Designing a nanobody against the phage-derived Gp49-like protein DUF891

Target sequence: MARWAVVVEENMANGIWSPRVLAEIEGTREDAVAELKRIVPDFTPTHPMTAKQRTLYRDGDRYLLVSRGAMHTYHCVFRVWEMLWDSKRPEVQAGRLGEDA

Starting nanobody, numbered sequentially along the chain: QVQLVESGGGLVQTGGSLRLSCAASGRTNYIQIMGWFRQAPGKEREFVSSILSFGGEPFYANSVKGRFTISRDNAKNTVYLQMNSLKAEDTAVYYCAASEVYSSRYYKEERYDYWGQGTQVTVSS

A model of the two together, with the target as the first chain:
Amino acid sequence: MARWAVVVEENMANGIWSPRVLAEIEGTREDAVAELKRIVPDFTPTHPMTAKQRTLYRDGDRYLLVSRGAMHTYHCVFRVWEMLWDSKRPEVQAGRLGEDA
Amino acid sequence: QVQLVESGGGLVQTGGSLRLSCAASGRTNYIQIMGWFRQAPGKEREFVSSILSFGGEPFYANSVKGRFTISRDNAKNTVYLQMNSLKAEDTAVYYCAASEVYSSRYYKEERYDYWGQGTQVTVSS
């Protein structure tokens, strides 16, 4: 089966965008999108520590969470990515799906 | 970096109950899944239960379903394992484990990056 990552990209306090894998899903893209939809409502951004307002937007299978703090506004973008290979699991990228050993 | 500390192990009679706790500290806001594995003498470490940080139904090994309940307190970054109707077969060292990435293969120990020191549970028959 194909493998998918649910990824969040957050802007950090220093202005740099930092991506982070939240989940790895074996299956279809639709399975990964379903997992994304489950994660987003409960996600707590790294910043701000105390939000004054949060607003969630959806664009197809992608989500944008805007969090307004006292001094800055922060953004989290959520989407899925297909995993093409993994150096610790080299058997995955040869068209194999999941773990079959 | 995340540190996990288990507590609540001990000696209990068959049919009794114990509650294990696992407190997480450090960069805990990135944790997506926490759970429990156990290792009996002479056996490989096996999955017991795990729970997602973002909701959903907990996961259980078949051997503990209906007897064990996992729960979490996000404010305390603590996961609990309530073990009821204990059997001699439940005797093991119980390890807390955590990962910053949820995997659909949550029962595999290699999917967990952080481990506690273990706590002994002994069920006397």

All structures and binding outcomes described here are computed, not measured.

1. The binder's CDR3 residue Tyr102 forms backbone hydrogen bonds with the target's Leu22 and Glu24 and rests against Ala23, Ile25 and Glu35, while Ser103 grazes Glu24. What do Y102F and S103T do together? Prediction: binding is weaker, and the model cannot place the binder reliably. Either the missing hydroxyl or the added methyl could be responsible.

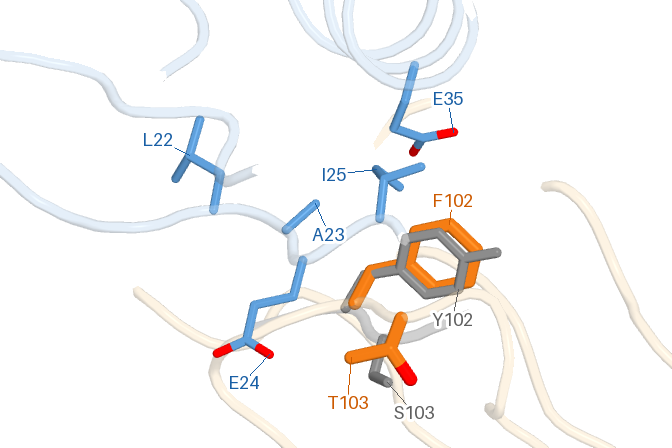
Y102F and S103T beside target Leu22 to Ile25 and Glu35, with old side chains gray, new ones orange and target residues blue. The close-ups each come from a single predicted structure, whose polar contacts are dashed; the discussion ignores those that don't recur across predictions.

2. Can Y102D put a small acid where that ring meets the target's Ala23, Ile25 and Glu35? Prediction: a loss, again without a trustworthy pose. Aspartate probably covers too little nonpolar surface and brings negative charge near Glu35.

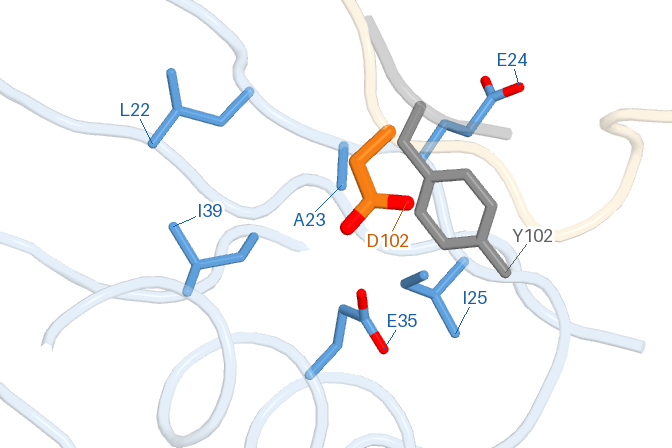
Y102D laid onto the earlier design's pose, with target Leu22 to Ile25, Glu35 and Ile39.

3. In CDR1, Asn29 only brushes the target's loop residue Thr46. Does N29D matter? Prediction: the design is less likely to bind, by the model, and its placement is uncertain. Such a faint contact does not explain the result.

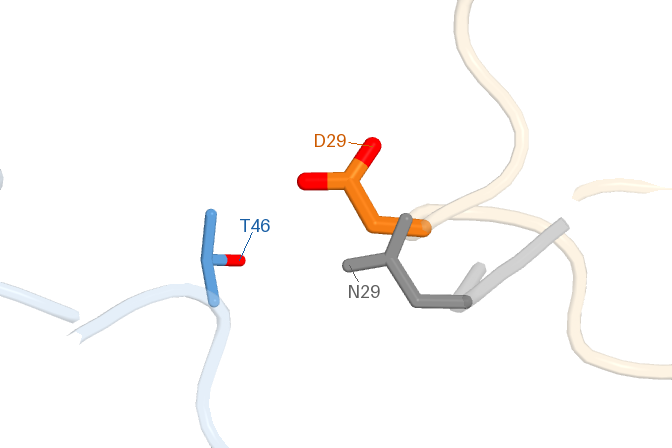
N29D near target Thr46.

4. Phe54 in CDR2 leans on the target's Ile39, and Val101 in CDR3 lies against Val21 and Ala23. How does the pair F54S and V101I fare? Prediction: binding is stronger, and this becomes the baseline. Ser54 and the Gly55 backbone hydrogen-bond to the target's Arg38. Ile101 extends its contacts to Glu24, and the binder's Ser104 now touches Ile25. Better polar pairing at the helix or fuller coverage of the strand could account for the gain.

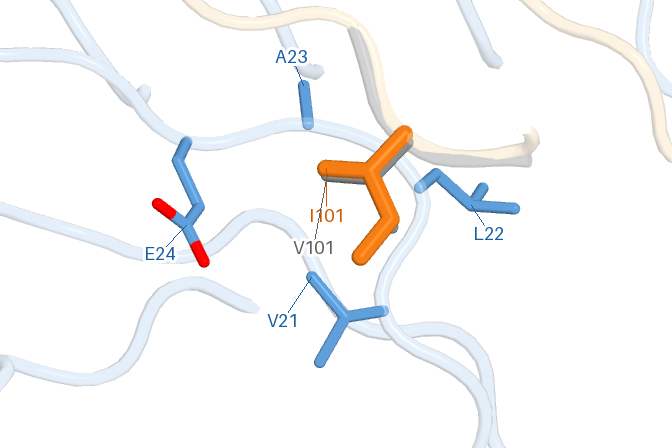
V101I with target Val21 to Glu24.

5. The binder's Arg111, in CDR3, forms a salt bridge with Glu24 but sits near the target's positive Arg3 and Arg89. Pro58, in CDR2, has no lasting contact. What follows from P58T with R111E? Prediction: a gain, so both are carried forward. Glu111 bridges to Arg89, although it now lies near the like-charged Glu24 and Gly55 loses its hydrogen bond. An acid plausibly suits a site flanked by two arginines. Thr58 stays off the target, but an indirect contribution cannot be excluded.

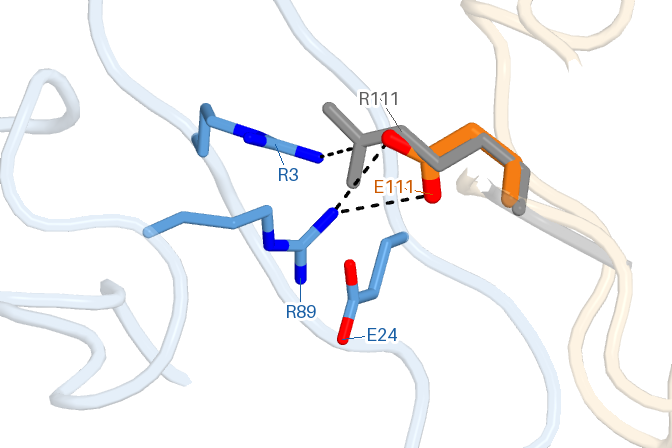
R111E among target Arg3, Glu24 and Arg89.

6. Gln32 in CDR1 touches the target's Leu22. Ser104 pairs with Glu24 backbone to backbone, contacts Ile25 and hydrogen-bonds to the Glu26 backbone. What about Q32Y with S104D? Prediction: binding is much weaker. Those contacts persist, Asp104 adds a salt bridge to Arg3, and the binder's Glu110 gains a backbone hydrogen bond to Lys88, while Ser54 loses its bond to Arg38. The contacts offer no clear explanation, so a new salt bridge is no guarantee of improvement.

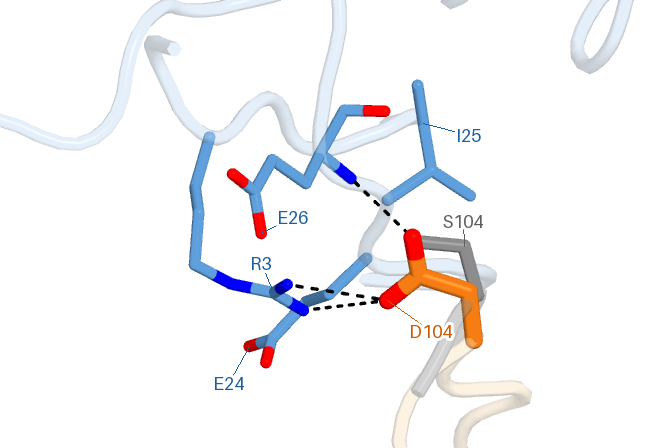
S104D with target Arg3 and Glu24 to Glu26.

7. Tyr30 in CDR1 lies against the target's Arg20, and in the baseline Ser54 has a backbone hydrogen bond to Arg38. How do Y30W and S54D change things? Prediction: a large loss. Trp30 still meets Arg20, but Asp54 hardly reaches Arg38, and Gln32 leaves Leu22. The bulkier ring or the new charge may shift these loops.

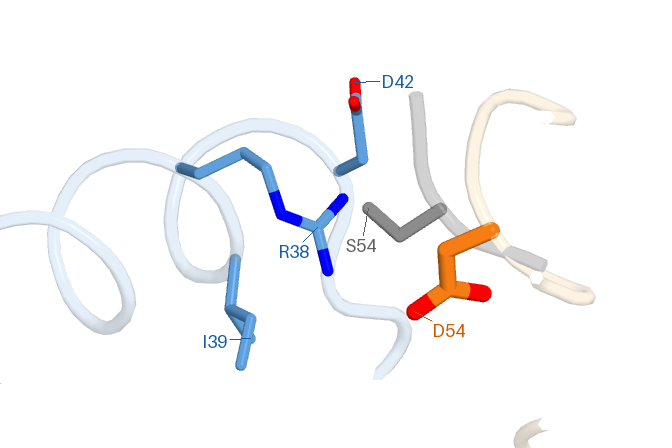
S54D near target Arg38, Ile39 and Asp42.

8. Gly55 skims the target's Arg38 and Asp42, while Tyr102 pairs with the backbone of Leu22 and Glu24. What happens with G55P and Y102P? Prediction: the design is far less likely to bind, by the model, and no dependable pose emerges. Proline lacks the amide hydrogen used in strand pairing and restricts backbone shape, so either replacement could be disruptive.

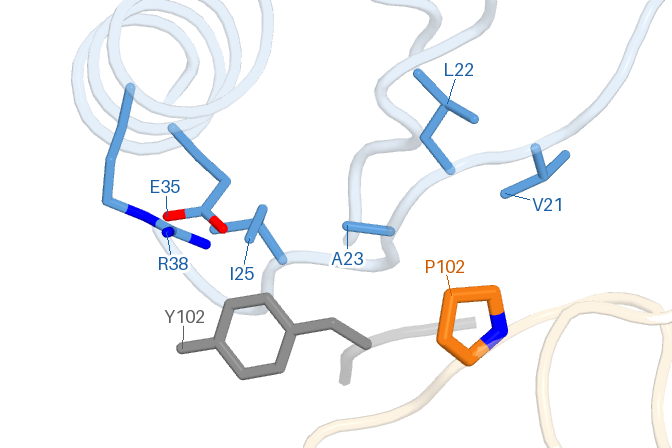
Y102P with target Val21 to Ala23, Ile25, Glu35 and Arg38.

9. Q32N shortens the side chain touching the target's Leu22, and S104G removes the one beside Ile25 and Glu26. What is their combined effect? Prediction: binding is much weaker, with the binder's position unresolved. Asparagine may fall short of Leu22, or glycine may loosen the paired stretch of CDR3.

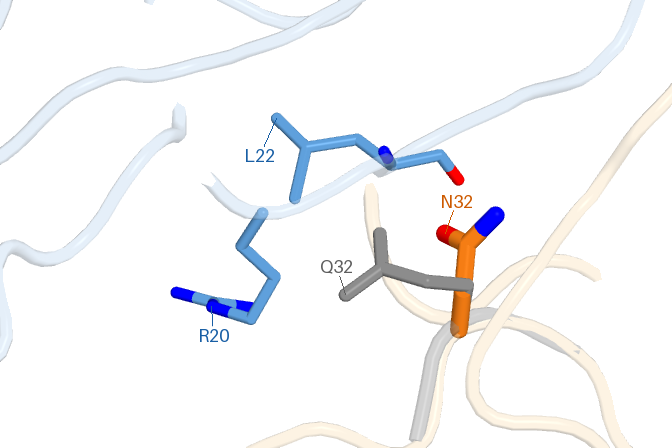
Q32N laid onto the earlier design's pose, with target Arg20 and Leu22.

10. Glu57 in CDR2 makes only glancing contact with the target's Arg38. What does reversing its charge with E57R do? Prediction: the design is more likely to bind, by the model, and becomes the baseline. Arg57 forms a salt bridge with Glu35 on the helix. That pairing apparently outweighs both its closeness to the positive Arg38 and the loss of Ser54's backbone hydrogen bond.

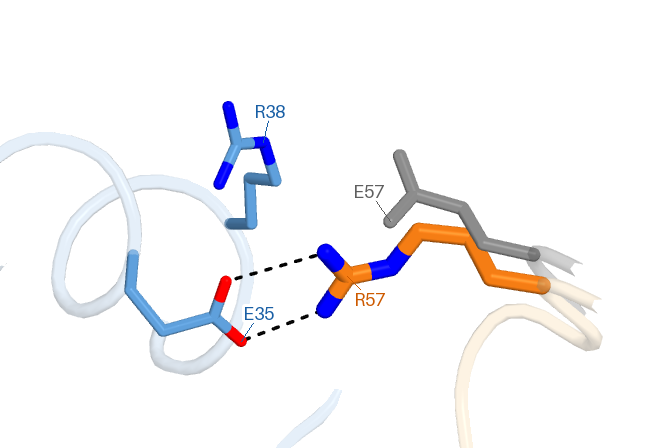
E57R with target Glu35 and Arg38.

11. Ser103 scarcely meets the target's Glu24. How does the nonpolar replacement S103V compare? Prediction: binding is weaker. Val103 settles against Glu24, and Ser54 gains contacts with the Arg38 backbone and Ile39, but the binder's Arg105 no longer lies snugly against Glu26. A branched side chain may fit poorly here, which would also agree with round 1.

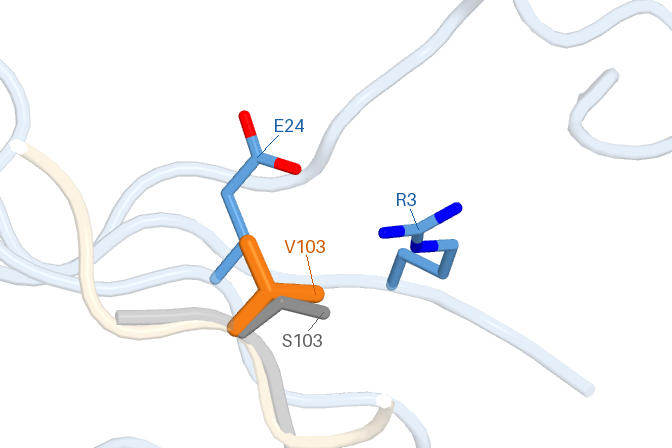
S103V near target Arg3 and Glu24.

12. Arg105 in CDR3 bridges to the target's Glu26 while lying near Arg3, and Glu111 bridges to both Arg3 and Arg89 in this baseline. What comes of R105T with E111D? Prediction: binding is essentially unchanged, and the baseline stays. Thr105 touches Glu26, and both it and Ser103 hydrogen-bond to Arg3. Asp111 bridges only to Arg89, and Gln32 loses Leu22. New hydrogen bonds and reduced repulsion may offset the lost contacts.

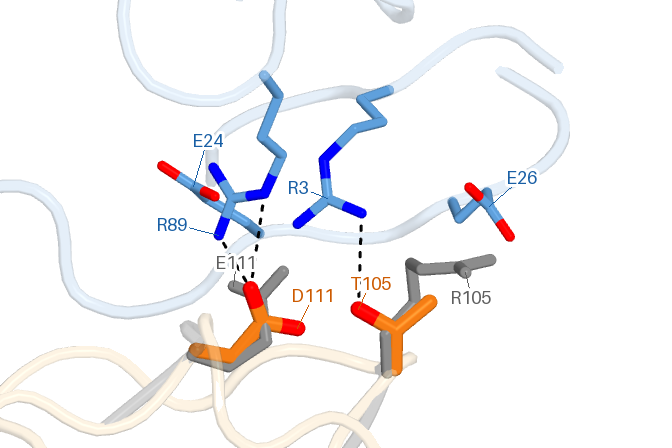
R105T and E111D with target Arg3, Glu24, Glu26 and Arg89.

13. Ile101 covers the target's Val21, Ala23 and Glu24, and Ser104 runs alongside Glu24 to Glu26. What if I101T and S104E are made together? Prediction: a loss. Thr101 adds a hydrogen bond to the Val21 backbone and a contact with Leu22. Glu104 bridges to Arg3 but approaches the like-charged Glu26 and gives up backbone pairing with Glu24, while Arg105 shifts toward Arg89 and Glu91. Poorer strand pairing or a less hydrophobic residue at 101 may be the cost.

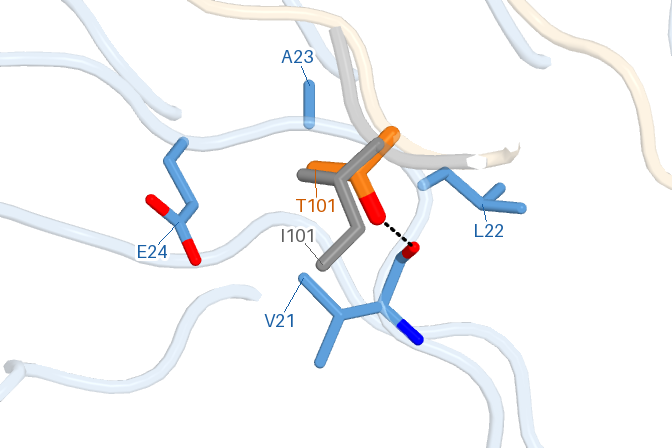
I101T with target Val21 to Glu24.

14. Arg57 pairs with the target's Glu35, and Ile101 sits over Val21, Ala23 and Glu24. How does the design respond to R57K and I101E? Prediction: a large loss, with no reliable pose. Lysine keeps the positive charge, so suspicion falls more on placing an acid against nonpolar residues and Glu24, though the two effects are not separated.

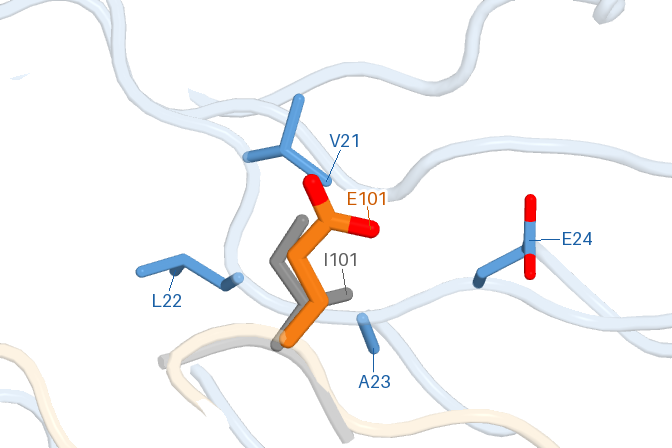
I101E with target Val21 to Glu24.

15. Ser54 now just grazes the target's Asp42, while Ser104 hydrogen-bonds to the backbones of Glu24 and Glu26. What do S54N and S104V bring? Prediction: binding is much weaker. Asn54 rests against Asp42. Val104 keeps the Glu24 pairing and touches Ile25 and Glu26, but loses the hydrogen bond to Glu26. The serine hydroxyl may matter, although Asn54 could share the blame.

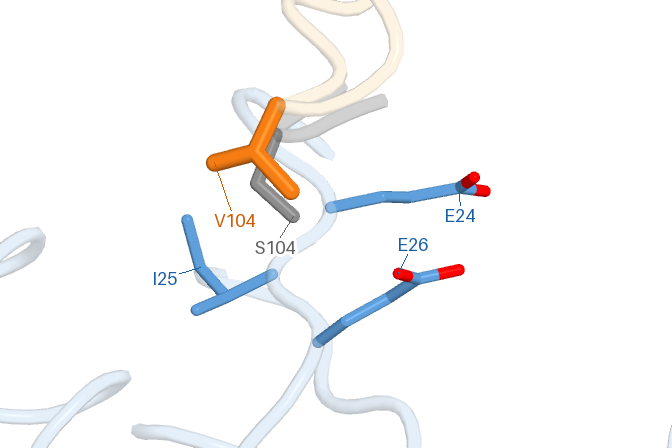
S104V with target Glu24 to Glu26.

16. Tyr102 pairs with the target strand and contacts Ala23 and Glu35, while Glu111 bridges to Arg3 and Arg89. What is the effect of Y102F with E111L? Prediction: the design is less likely to bind, by the model. Phe102 retains those contacts and adds Ile25, whereas Leu111 merely touches Arg89. The lost salt bridges are a plausible cause, but phenylalanine also featured in the loss in round 1.

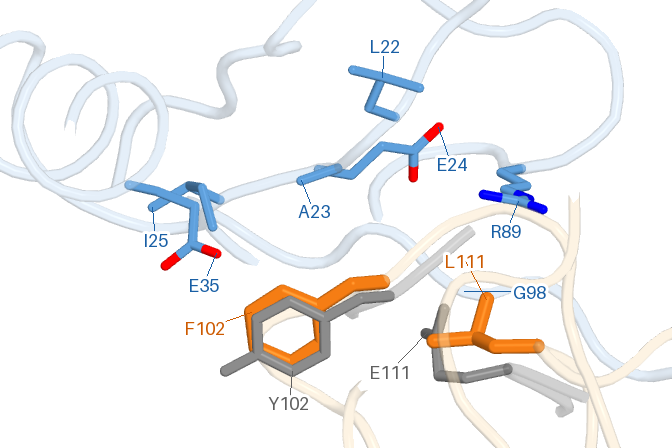
Y102F and E111L with target Leu22 to Ile25, Glu35, Arg89 and Gly98.

17. Tyr30 rests on the target's Arg20, and Tyr102 on Ala23 and Glu35. Where do Y30D and Y102H lead? Prediction: a large loss. Asp30 gains a salt bridge with Arg20, and His102 keeps the strand pairing while hydrogen-bonding to Glu35. These polar links may not compensate for giving up two broad tyrosine rings.

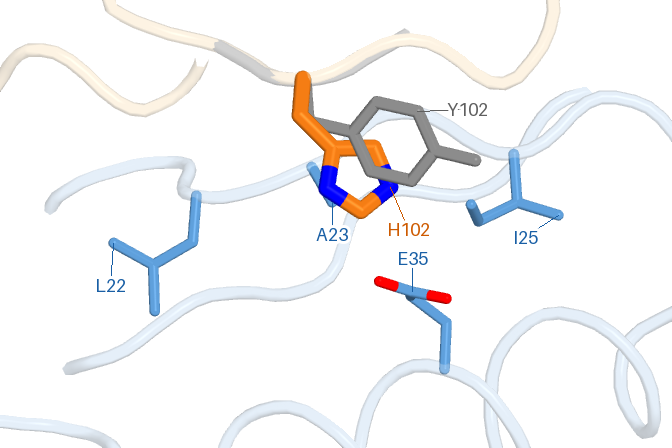
Y102H with target Leu22, Ala23, Ile25 and Glu35.

18. Tyr102 spans from the target's Ala23 on the strand to Glu35 on the helix. Can Y102L fill the same role? Prediction: binding is weaker. Leu102 preserves the backbone bonds and the Ala23 contact but no longer reaches Glu35. Hydrophobicity alone seems insufficient without tyrosine's length and shape.

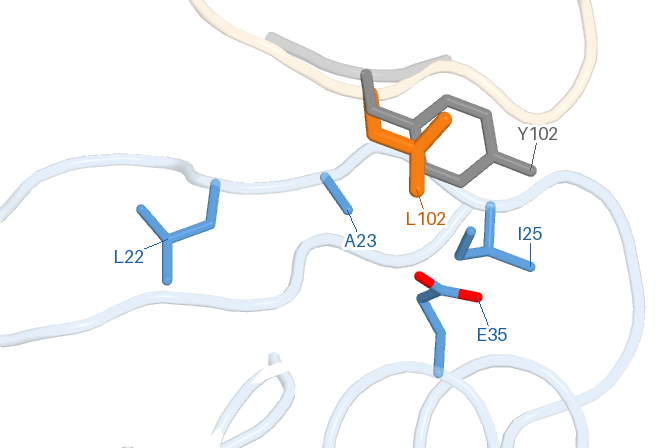
Y102L with target Leu22, Ala23, Ile25 and Glu35.

19. Arg57 bridges to the target's Glu35 but lies close to the positive Arg38. What does the neutral ring of R57Y do there? Prediction: the design is far less likely to bind, by the model. Tyr57 lies against Arg38, the Glu35 bridge disappears, and Arg105 loosens its contact with Glu26. As in round 10, the bridge appears to be worth more than the repulsion costs.

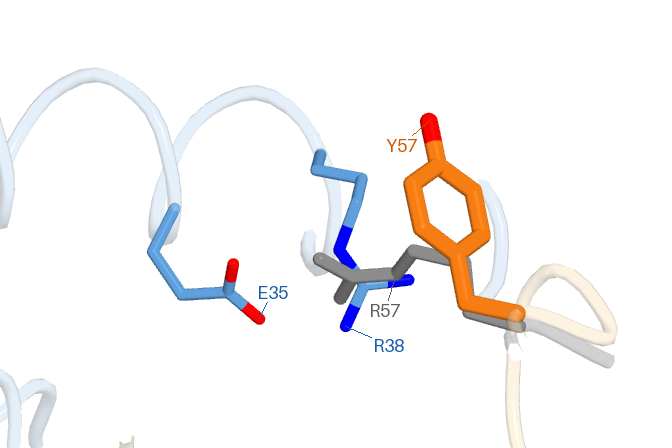
R57Y with target Glu35 and Arg38.

The best design overall is the baseline from round 10, carrying F54S, E57R, P58T, V101I and R111E. Its predicted binding is much stronger than that of the starting nanobody, and its modelled interface is moderately confident.

Final sequence: QVQLVESGGGLVQTGGSLRLSCAASGRTNYIQIMGWFRQAPGKEREFVSSILSSGGRTFYANSVKGRFTISRDNAKNTVYLQMNSLKAEDTAVYYCAASEIYSSRYYKEEEYDYWGQGTQVTVSS

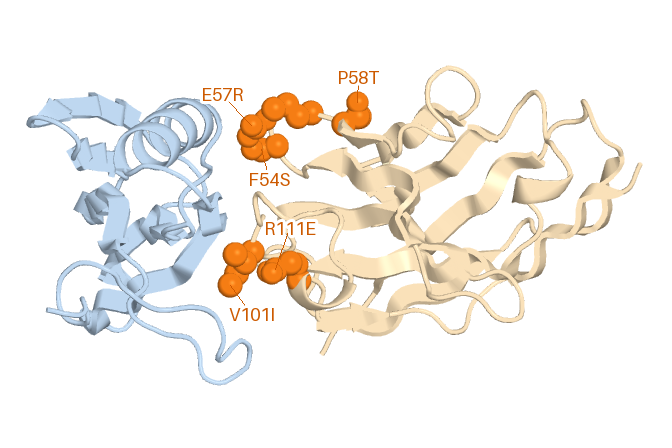
The whole final complex, with the target pale blue, the binder pale orange and side chains that differ from the start as orange spheres.

Against this target, the predictions favor a CDR3 that pairs with the backbone from Leu22 to Glu26. They favor a nonpolar isoleucine at binder position 101 over Val21 and Ala23, tyrosine at 102 reaching toward Glu35, and small serines at 103 and 104. Around that core, they favor arginine at 57 to meet Glu35, the only gain traced to a single replacement, and an acid at 111 facing Arg89 and Arg3. Position 105 appears more flexible, since threonine there holds level when paired with Asp111. The favored design also keeps Tyr30 against Arg20, Gln32 against Leu22 and a small serine at 54.

The predictions argue against acids at 29, 101, 102 or 104, proline in the paired stretch, branched side chains at 103 or 104, and giving up the Glu35 salt bridge. Many of these cautions rest on paired replacements, so the individual culprits remain uncertain.